Student: A tryptophan sits in a helix of this target, the REDY-like protein HapK from Actinomycetes, and a nanobody is meant to bind beside it.

The target is: MAHRVFFLNKLREGVDPAAYEQWVRQTDYPMARGFPSIERYEVTKLDATLEGGPPAYHYLEVLEITSIDEYRETLATPEFRQLLDEWSQFVASTESIHGGIIE

The starting nanobody is: QVQLVESGGGLVQPGRSLRLSCAASGYTFVLPDPAWYRQAPGKQRELVASINSAGLTDYADSVKGRFTISRDNGKNTVYLQMNSLKPEDTAVYYCNVQYLGYWGQGTQVTVSS

In silico complex, binder last:
């Protein structure tokens, strides 16, 4: 069954968004997309509300995963922990939620 | 798999201090990004403080200068030192590991004269 995880992220004060985005392309995407439980992984820069105001979050991560149980096993691996340590140098806080796709 | 147990809550008078502890068990690595959240009755849970593996901290504006988050990696424990407590700090305090989504059961802090 197709399942998704969403993260709404705020970057740390003083972090250069271009540096984060380069890390996403060069490190985050290759590593995250290499885990068997992660079938798809995309990061979107949030530009504005539809009314043109500033967004409450800077980036949205969307993952398609094989299952929540398999994903949680991935989170426990040393390889993922290394990726998470790098991510936390850029991201100050996140809010997350997951659910099944309505097909 | 991972269990987070909070302790150190209680009933205290305004202006007093409490120190909360969160011990992680069933986890073989240093906690990546522990955080404290709180939830008052009828309100949404809010971030209070966080600390990452490099020691970078964030605080809610309402607690800056009064609360301090710290960690002891050797004990896999995170602390919240709460000074100059106000009635508005009354809430259930939860520890959490950010991104991984593990939550403790919470500890009650009540600030009342």
């Amino acid at each position: 069954m197709a399942h998704r995880v969403f993260f709404l992220n705020k970057l740390r004060e003083g972090v250069d968004p271009a540096a984060y985005e380069q890390w996403v392309r060069q490190t985050d995407y290759p590593m995250a997309r290499g885990f068997p439980s992660i079938e798809r992984y995309e990061v979107t820069k949030l530009d504005a509300t539809l009314e043109g105001g500033p967004p409450a979050y800077h980036y949205l991560e969307v993952l398609e995963i094989t299952s929540i149980d398999e994903y949680r096993e991935t989170l426990a691996t040393p390889e993922f922990r290394q990726l998470l340590d790098e991510w936390s140098q850029f991201v100050a806080s996140t809010e997350s939620i997951h659910g099944g796709i309505i097909e | 798999q991972v269990q987070l147990v909070e302790s150190g809550g209680g009933l205290v008078q305004p202006g007093r201090s409490l120190r909360l502890s969160c011990a992680a068990s069933g986890y073989t690595f240093v906690l990546p990004d522990p955080a404290w959240y709180r939830q008052a009755p009828g309100k949404q849970r809010e971030l209070v403080a966080s600390i990452n593996s490099a020691g970078l901290t964030d605080y809610a504006d309402s607690v800056k200068g009064r609360f301090t988050i710290s960690r002891d990696n050797g004990k896999n424990t995170v602390y919240l030192q709460m000074n100059s407590l106000k009635p508005e700090d009354t809430a259930v305090y939860y520890c959490n590991v950010q991104y991984l989504g593990y939550w403790g059961q919470g500890t009650q802090v009540t600030v009342s004269s």

How do they meet?

Tutor: That tryptophan is the target's Trp87. The binder's Tyr99, in CDR3, nestles against it and the target's Phe7, Leu75, Phe80 and Leu84. CDR1 lies near the target's Arg81, while CDR2 reaches Arg12, Ser88 and Ala92. Numbering is sequential along each chain, with no antibody scheme. All structures and binding changes here are computed, and none is measured in a lab.

Student: What does p.Asp33Leu do in CDR1?

Tutor: Predicted affinity is much higher, and this becomes the best design so far. The aspartate only grazes the target's Arg12, Trp87 and Ser88, whereas leucine settles against Trp87 and Ser88. A greasy side chain probably suits the tryptophan better than a charge that is costly to take out of water. The binder's Tyr99 also gains a hydrogen bond to the target's Tyr71.

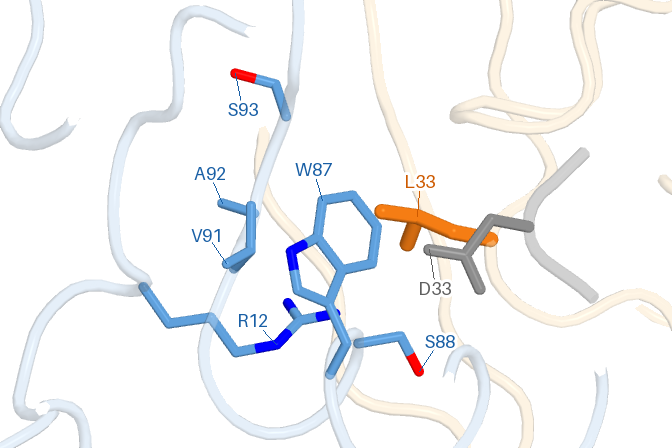
The p.Asp33Leu swap near the target's Trp87 and Ser88, with the old side chain gray, the new one orange and target residues blue. These views use one predicted model apiece and draw its polar contacts as dashes; the description keeps to bonds found in a majority of the models.

Student: What about p.Ser53Gln/p.Tyr99Arg/p.Leu100Val?

Tutor: This mutant is predicted to be harmful and is dropped. In CDR2, Gln53 touches the target's Asp85 without serine's hydrogen bond. Arg99 forms a salt bridge with the target's Glu61 but gives up Leu75, Phe80 and Tyr71, and the shorter Val100 loses Leu84. Thinner hydrophobic contact may outweigh the charge pair, though no single swap can be blamed.

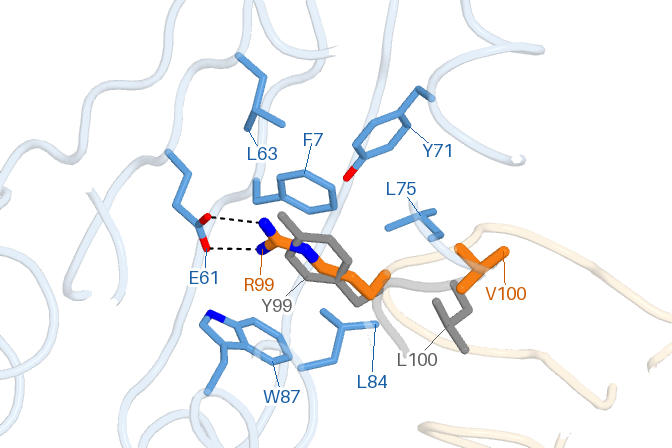
The p.Tyr99Arg/p.Leu100Val swaps with the target's Phe7, Glu61, Leu75, Leu84 and Trp87.

Student: And p.Asn52Phe in CDR2?

Tutor: Predicted binding is far weaker, so asparagine stays. It rests against the target's Ser88 and hydrogen-bonds to its backbone, which a phenyl ring cannot do. Bulk may also matter, but the mutant's placement is too uncertain to tell.

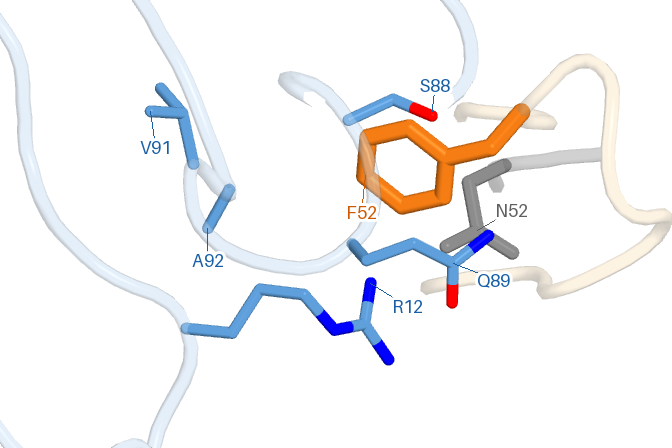
The p.Asn52Phe swap near the target's Ser88 and Gln89.

Student: How does p.Phe29Leu fare in CDR1?

Tutor: It is predicted to be harmless, without enough benefit to keep. Phenylalanine leans on the target's Pro78, while leucine leans on Arg81, which also picks up contacts from the binder's Val30 and Pro32. It looks like an even trade.

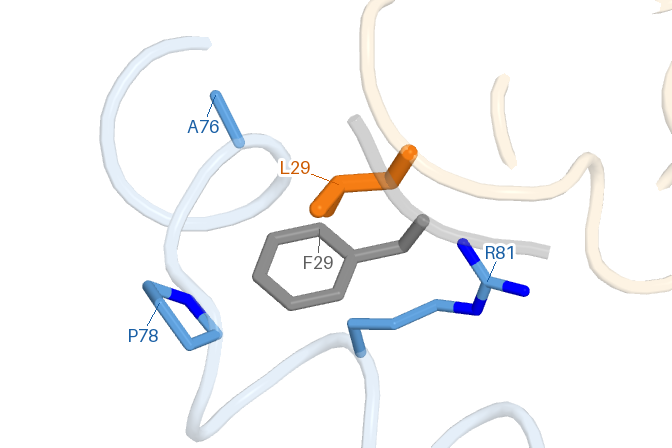
The p.Phe29Leu swap beside the target's Pro78 and Arg81.

Student: What happens with p.Phe29Tyr/p.Pro34Val, both in CDR1?

Tutor: Predicted affinity is much higher, and both are carried forward. Their own contacts don't explain it: Tyr29 leaves the target's Pro78 and just brushes Arg81, and neither proline nor valine at 34 holds a lasting contact. Elsewhere, the binder's Tyr37 bonds to the target's Glu95, and its Asp58 reaches Arg12 and the Glu13 backbone. The nanobody may sit differently, but either swap could be responsible.

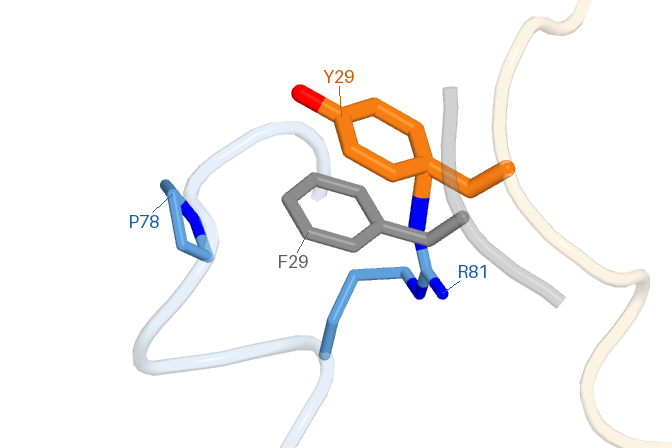
The p.Phe29Tyr swap with the target's Pro78 and Arg81.

Student: What does p.Leu33Ile do?

Tutor: Binding is predicted to be weaker, and leucine remains. Both isomers touch the target's Trp87 and Ser88, but the binder's Tyr37, Gln98 and Tyr99 lose contacts with the target's Glu95, Thr94 and Glu61, respectively. Branching next to the backbone might shift the fit in this design.

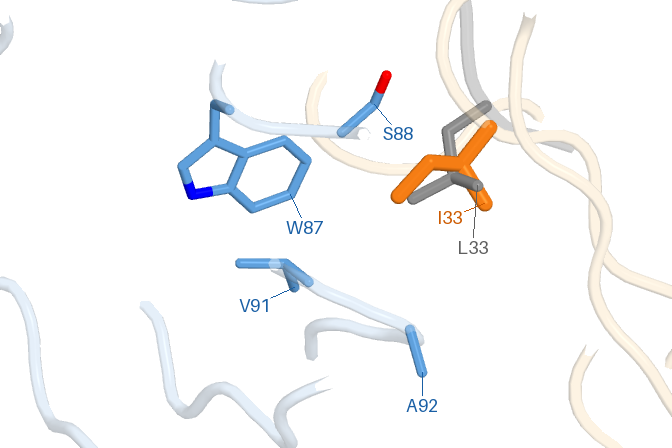
The p.Leu33Ile swap next to the target's Trp87 and Ser88.

Student: And p.Leu33Asp/p.Ser53Arg/p.Ala54Asn?

Tutor: The combination is predicted to be very harmful and is discarded. Asp33 forms a salt bridge with the target's Arg12 but abandons Trp87. Arg53 pairs with the target's Asp85, which serine only skims, and position 54 stays out of contact. The aspartate is the likeliest culprit, since replacing it alone was so favorable earlier.

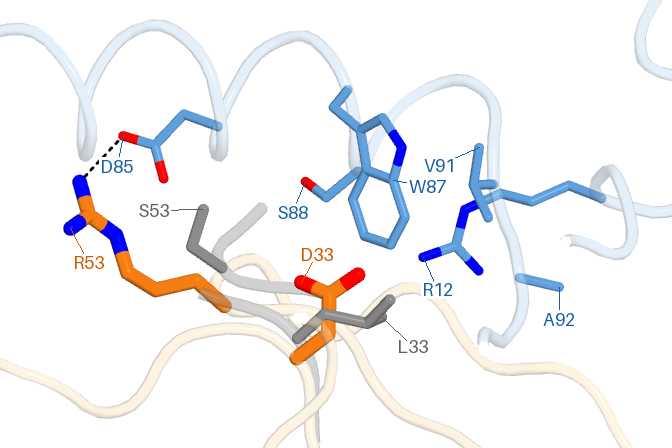
The p.Leu33Asp/p.Ser53Arg swaps with the target's Arg12, Asp85 and Trp87.

Student: What about p.Ser53Lys by itself?

Tutor: Predicted affinity is higher, so lysine joins the best design so far. Where serine hardly reaches the target's Asp85, lysine lies against it and forms a salt bridge. Length and positive charge both plausibly help. The bond from the binder's Tyr37 to the target's Glu95 disappears, so it seems dispensable.

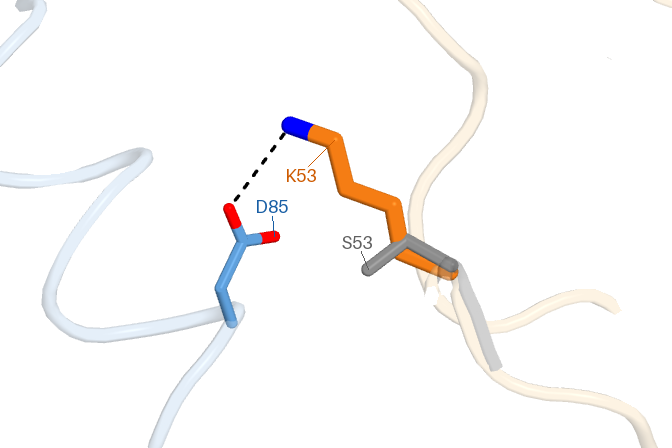
The p.Ser53Lys swap beside the target's Asp85.

Student: How does p.Leu33Phe compare?

Tutor: It is predicted to be harmful and isn't kept. The ring retains the target's Trp87 and Ser88 and adds Val91 and Ala92. However, the binder's Pro32 loses the target's Leu84, and Lys53 lies less snugly against Asp85. A large, rigid ring may gain its contacts by displacing its neighbors.

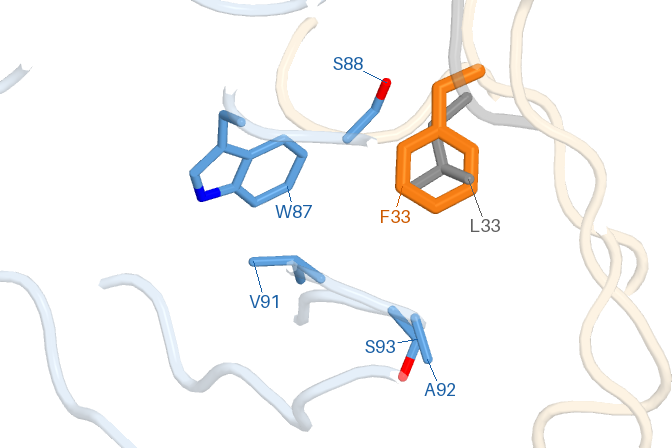
The p.Leu33Phe swap with the target's Trp87, Ser88, Val91 and Ala92.

Student: And p.Ser50Trp in CDR2?

Tutor: Predicted affinity is far lower, so serine stays. Its small hydroxyl bonds to the backbone of the target's Ala92. With tryptophan, no reliable arrangement of the complex emerges, perhaps because so close an approach leaves no room for a double ring.

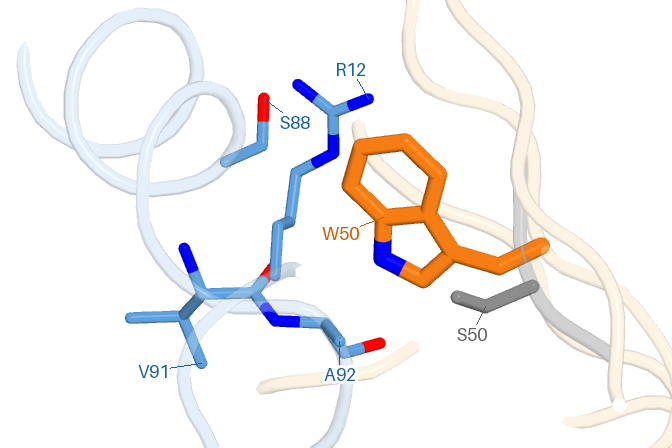
The p.Ser50Trp swap near the target's Val91 and Ala92.

Student: What does p.Leu56Gln do in the same loop?

Tutor: Predicted binding is about unchanged, and leucine is retained. Either side chain lies along the target's Arg12, although with glutamine the binder's Thr57 loses its backbone hydrogen bond to that arginine. The spot seems to tolerate polarity.

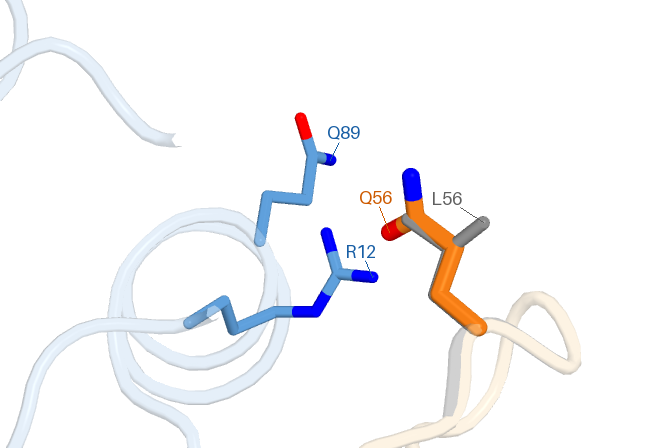
The p.Leu56Gln swap beside the target's Arg12.

Student: What about p.Tyr29Arg/p.Thr57Pro?

Tutor: This mutant is predicted to bind much more weakly and is set aside. Arg29 touches the target's Arg81, as tyrosine does in the best design so far, but brings positive charges together. In CDR2, Pro57 loses threonine's backbone bond to the target's Arg12. That bond also vanished harmlessly with Gln56, so repulsion or proline's rigidity seems a likelier cause.

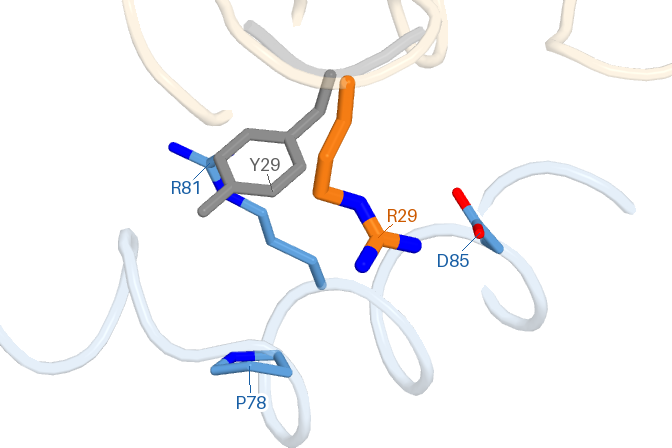
The p.Tyr29Arg swap near the target's Arg81.

Student: And p.Thr28Pro/p.Leu31Pro/p.Ala54Gly?

Tutor: These swaps are predicted to be harmless, but none is adopted. The positions, in CDR1 and CDR2, have no persistent target contact before or after, which may explain the tolerance. Among the small shifts elsewhere, the binder's Pro32 gains a backbone bond to the target's Ser88 while Leu33 loses touch with it.

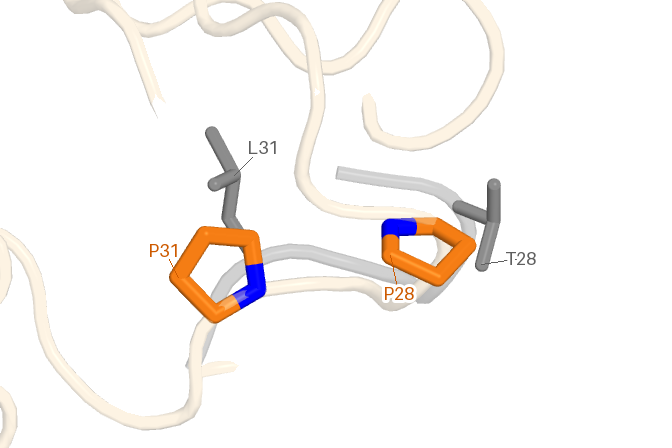
The p.Thr28Pro/p.Leu31Pro swaps, with no target residue near enough to draw.

Student: What does p.Leu33Ile do now that Lys53 is present?

Tutor: This time predicted affinity is about the same, and leucine stays. Isoleucine keeps the target's Ser88 but loses Trp87, and the earlier losses elsewhere don't recur. The contacts don't fully explain the differing outcomes, but isoleucine offers no advantage in either setting.

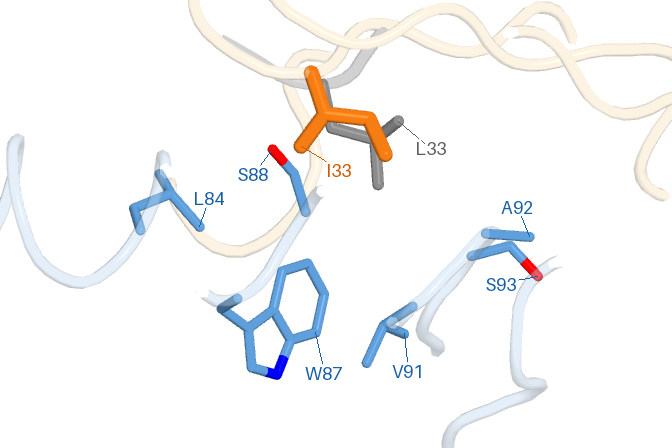
The p.Leu33Ile swap with the target's Leu84, Trp87 and Ser88.

Student: How about p.Gln98Lys/p.Tyr99Gln in CDR3?

Tutor: The pair is predicted to be severely harmful and is dropped. Gln98 ordinarily lies against the target's Ser93 and Thr94, bonding to the Thr94 backbone, while Tyr99 fills the hydrophobic pocket and bonds to Glu61. The mutant has no dependable modelled position. A polar glutamine probably suits that pocket poorly, though the lysine may contribute.

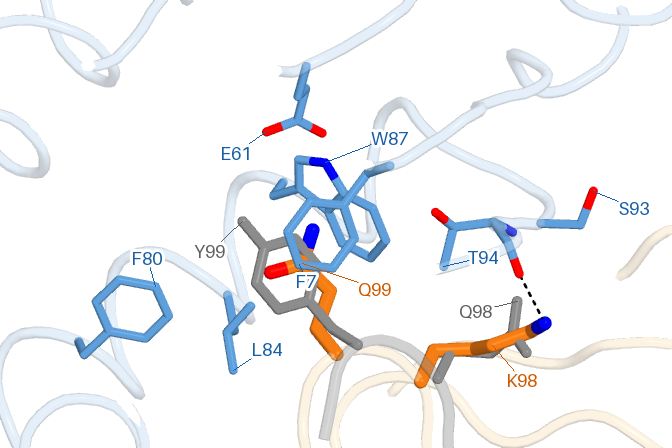
The p.Gln98Lys/p.Tyr99Gln swaps with the target's Phe7, Glu61, Trp87 and Thr94.

Student: And p.Tyr99Ile alone?

Tutor: Predicted binding barely changes, so tyrosine is kept. Isoleucine loses the target's Leu75 and the bond to Glu61, but holds Phe7, Phe80, Leu84 and Trp87 and adds Thr94. This suggests that hydrophobic filling matters more than the ring or its hydroxyl.

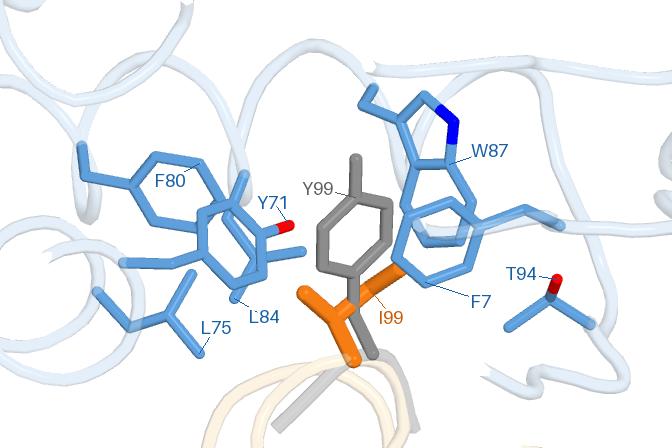
The p.Tyr99Ile swap among the target's Phe7, Phe80, Leu84, Trp87 and Thr94.

Student: What happens with p.Leu56Ile/p.Asp58Leu/p.Tyr99Phe?

Tutor: Predicted affinity is much lower, and none of these goes forward. Ile56 still touches the target's Arg12. Leu58 keeps Ala92 but forfeits aspartate's salt bridge with Arg12 and its bond to the Glu13 backbone. Phe99 loses Leu75 and Glu61, much as isoleucine did without penalty. Suspicion therefore falls on CDR2, particularly a greasy residue in that charged patch, though no swap is isolated.

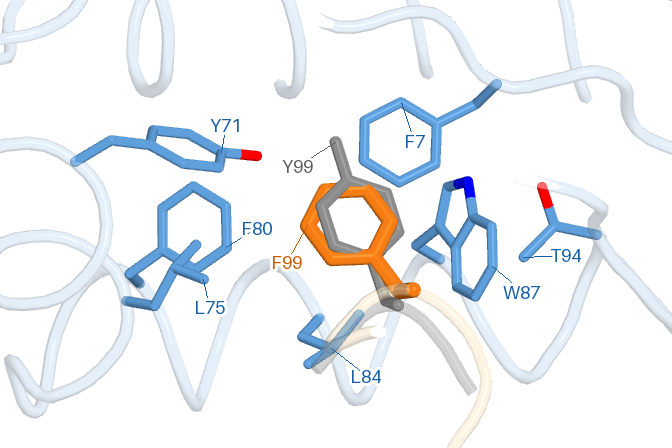
The p.Tyr99Phe swap among the target's Phe7, Leu75, Phe80, Leu84 and Trp87.

Student: And p.Tyr29Asn/p.Leu33Met/p.Lys53His?

Tutor: Together they are predicted to be helpful, and all are kept. Flexible Met33 holds the target's Trp87 and Ser88 and adds Ala92. His53 touches Asp85 without lysine's salt bridge. Asn29 draws back from the target's Arg81, which the binder's Tyr27, Val30 and Pro32 now engage. The binder's Asp58 loses its links to Arg12 and Glu13, so those aren't essential. The credit can't be divided among the swaps.

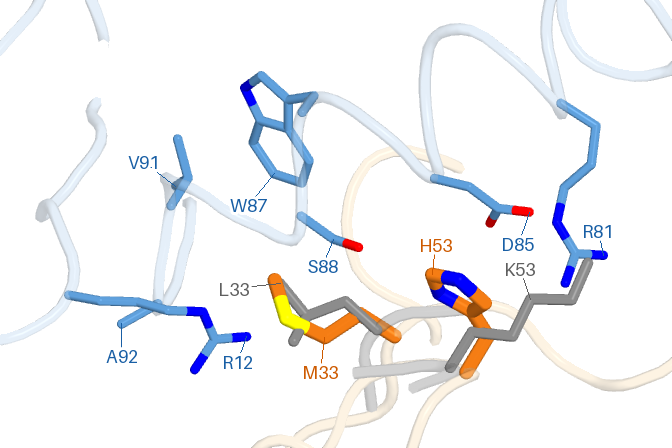
The p.Leu33Met/p.Lys53His swaps with the target's Asp85, Trp87, Ser88 and Ala92.

Student: Which design is best overall?

Tutor: That last mutant, which differs from the start by p.Phe29Asn/p.Asp33Met/p.Pro34Val/p.Ser53His. Its predicted binding is far stronger than the starting design's, and its interface is modelled with confidence.

Its sequence is: QVQLVESGGGLVQPGRSLRLSCAASGYTNVLPMVAWYRQAPGKQRELVASINHAGLTDYADSVKGRFTISRDNGKNTVYLQMNSLKPEDTAVYYCNVQYLGYWGQGTQVTVSS

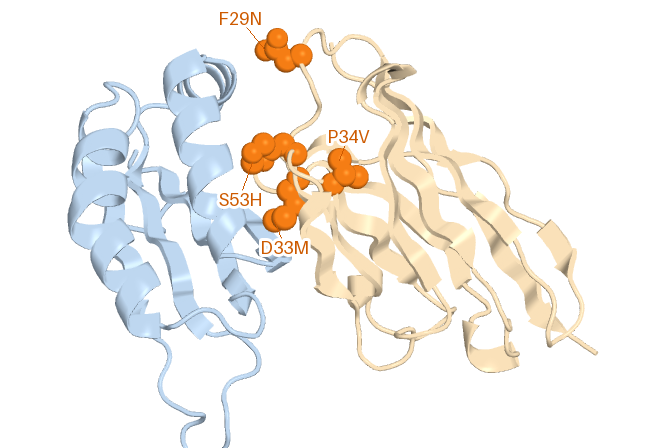
The whole final complex, with the target pale blue, the binder pale orange and side chains that differ from the start as orange spheres.

Student: So what does this target want from a binder?

Tutor: The predictions favor hydrophobic side chains at two binder positions around the target's Trp87. At 99, tyrosine or isoleucine fills the pocket shared with Phe7, Phe80 and Leu84, with the binder's Leu100 alongside. At 33, leucine is favored, and methionine works in the final combination. Aspartate and phenylalanine do worse there, and isoleucine is at best neutral.

Around that core, they favor keeping the binder's polar Ser50, Asn52 and Gln98, which bond to the target's backbone at Ala92, Ser88 and Thr94. Position 53 benefits from reaching the target's Asp85, with lysine as the isolated example and histidine in the final design. The CDR1 change that includes Val34 is also favored, for unclear reasons.

They argue against big rings at binder positions 50 and 52. Less certainly, since these came with other swaps, they disfavor arginine or glutamine at 99, arginine at 29 facing the target's Arg81, proline at 57 and leucine at 58. A new salt bridge looks worthwhile only when the hydrophobic contacts survive.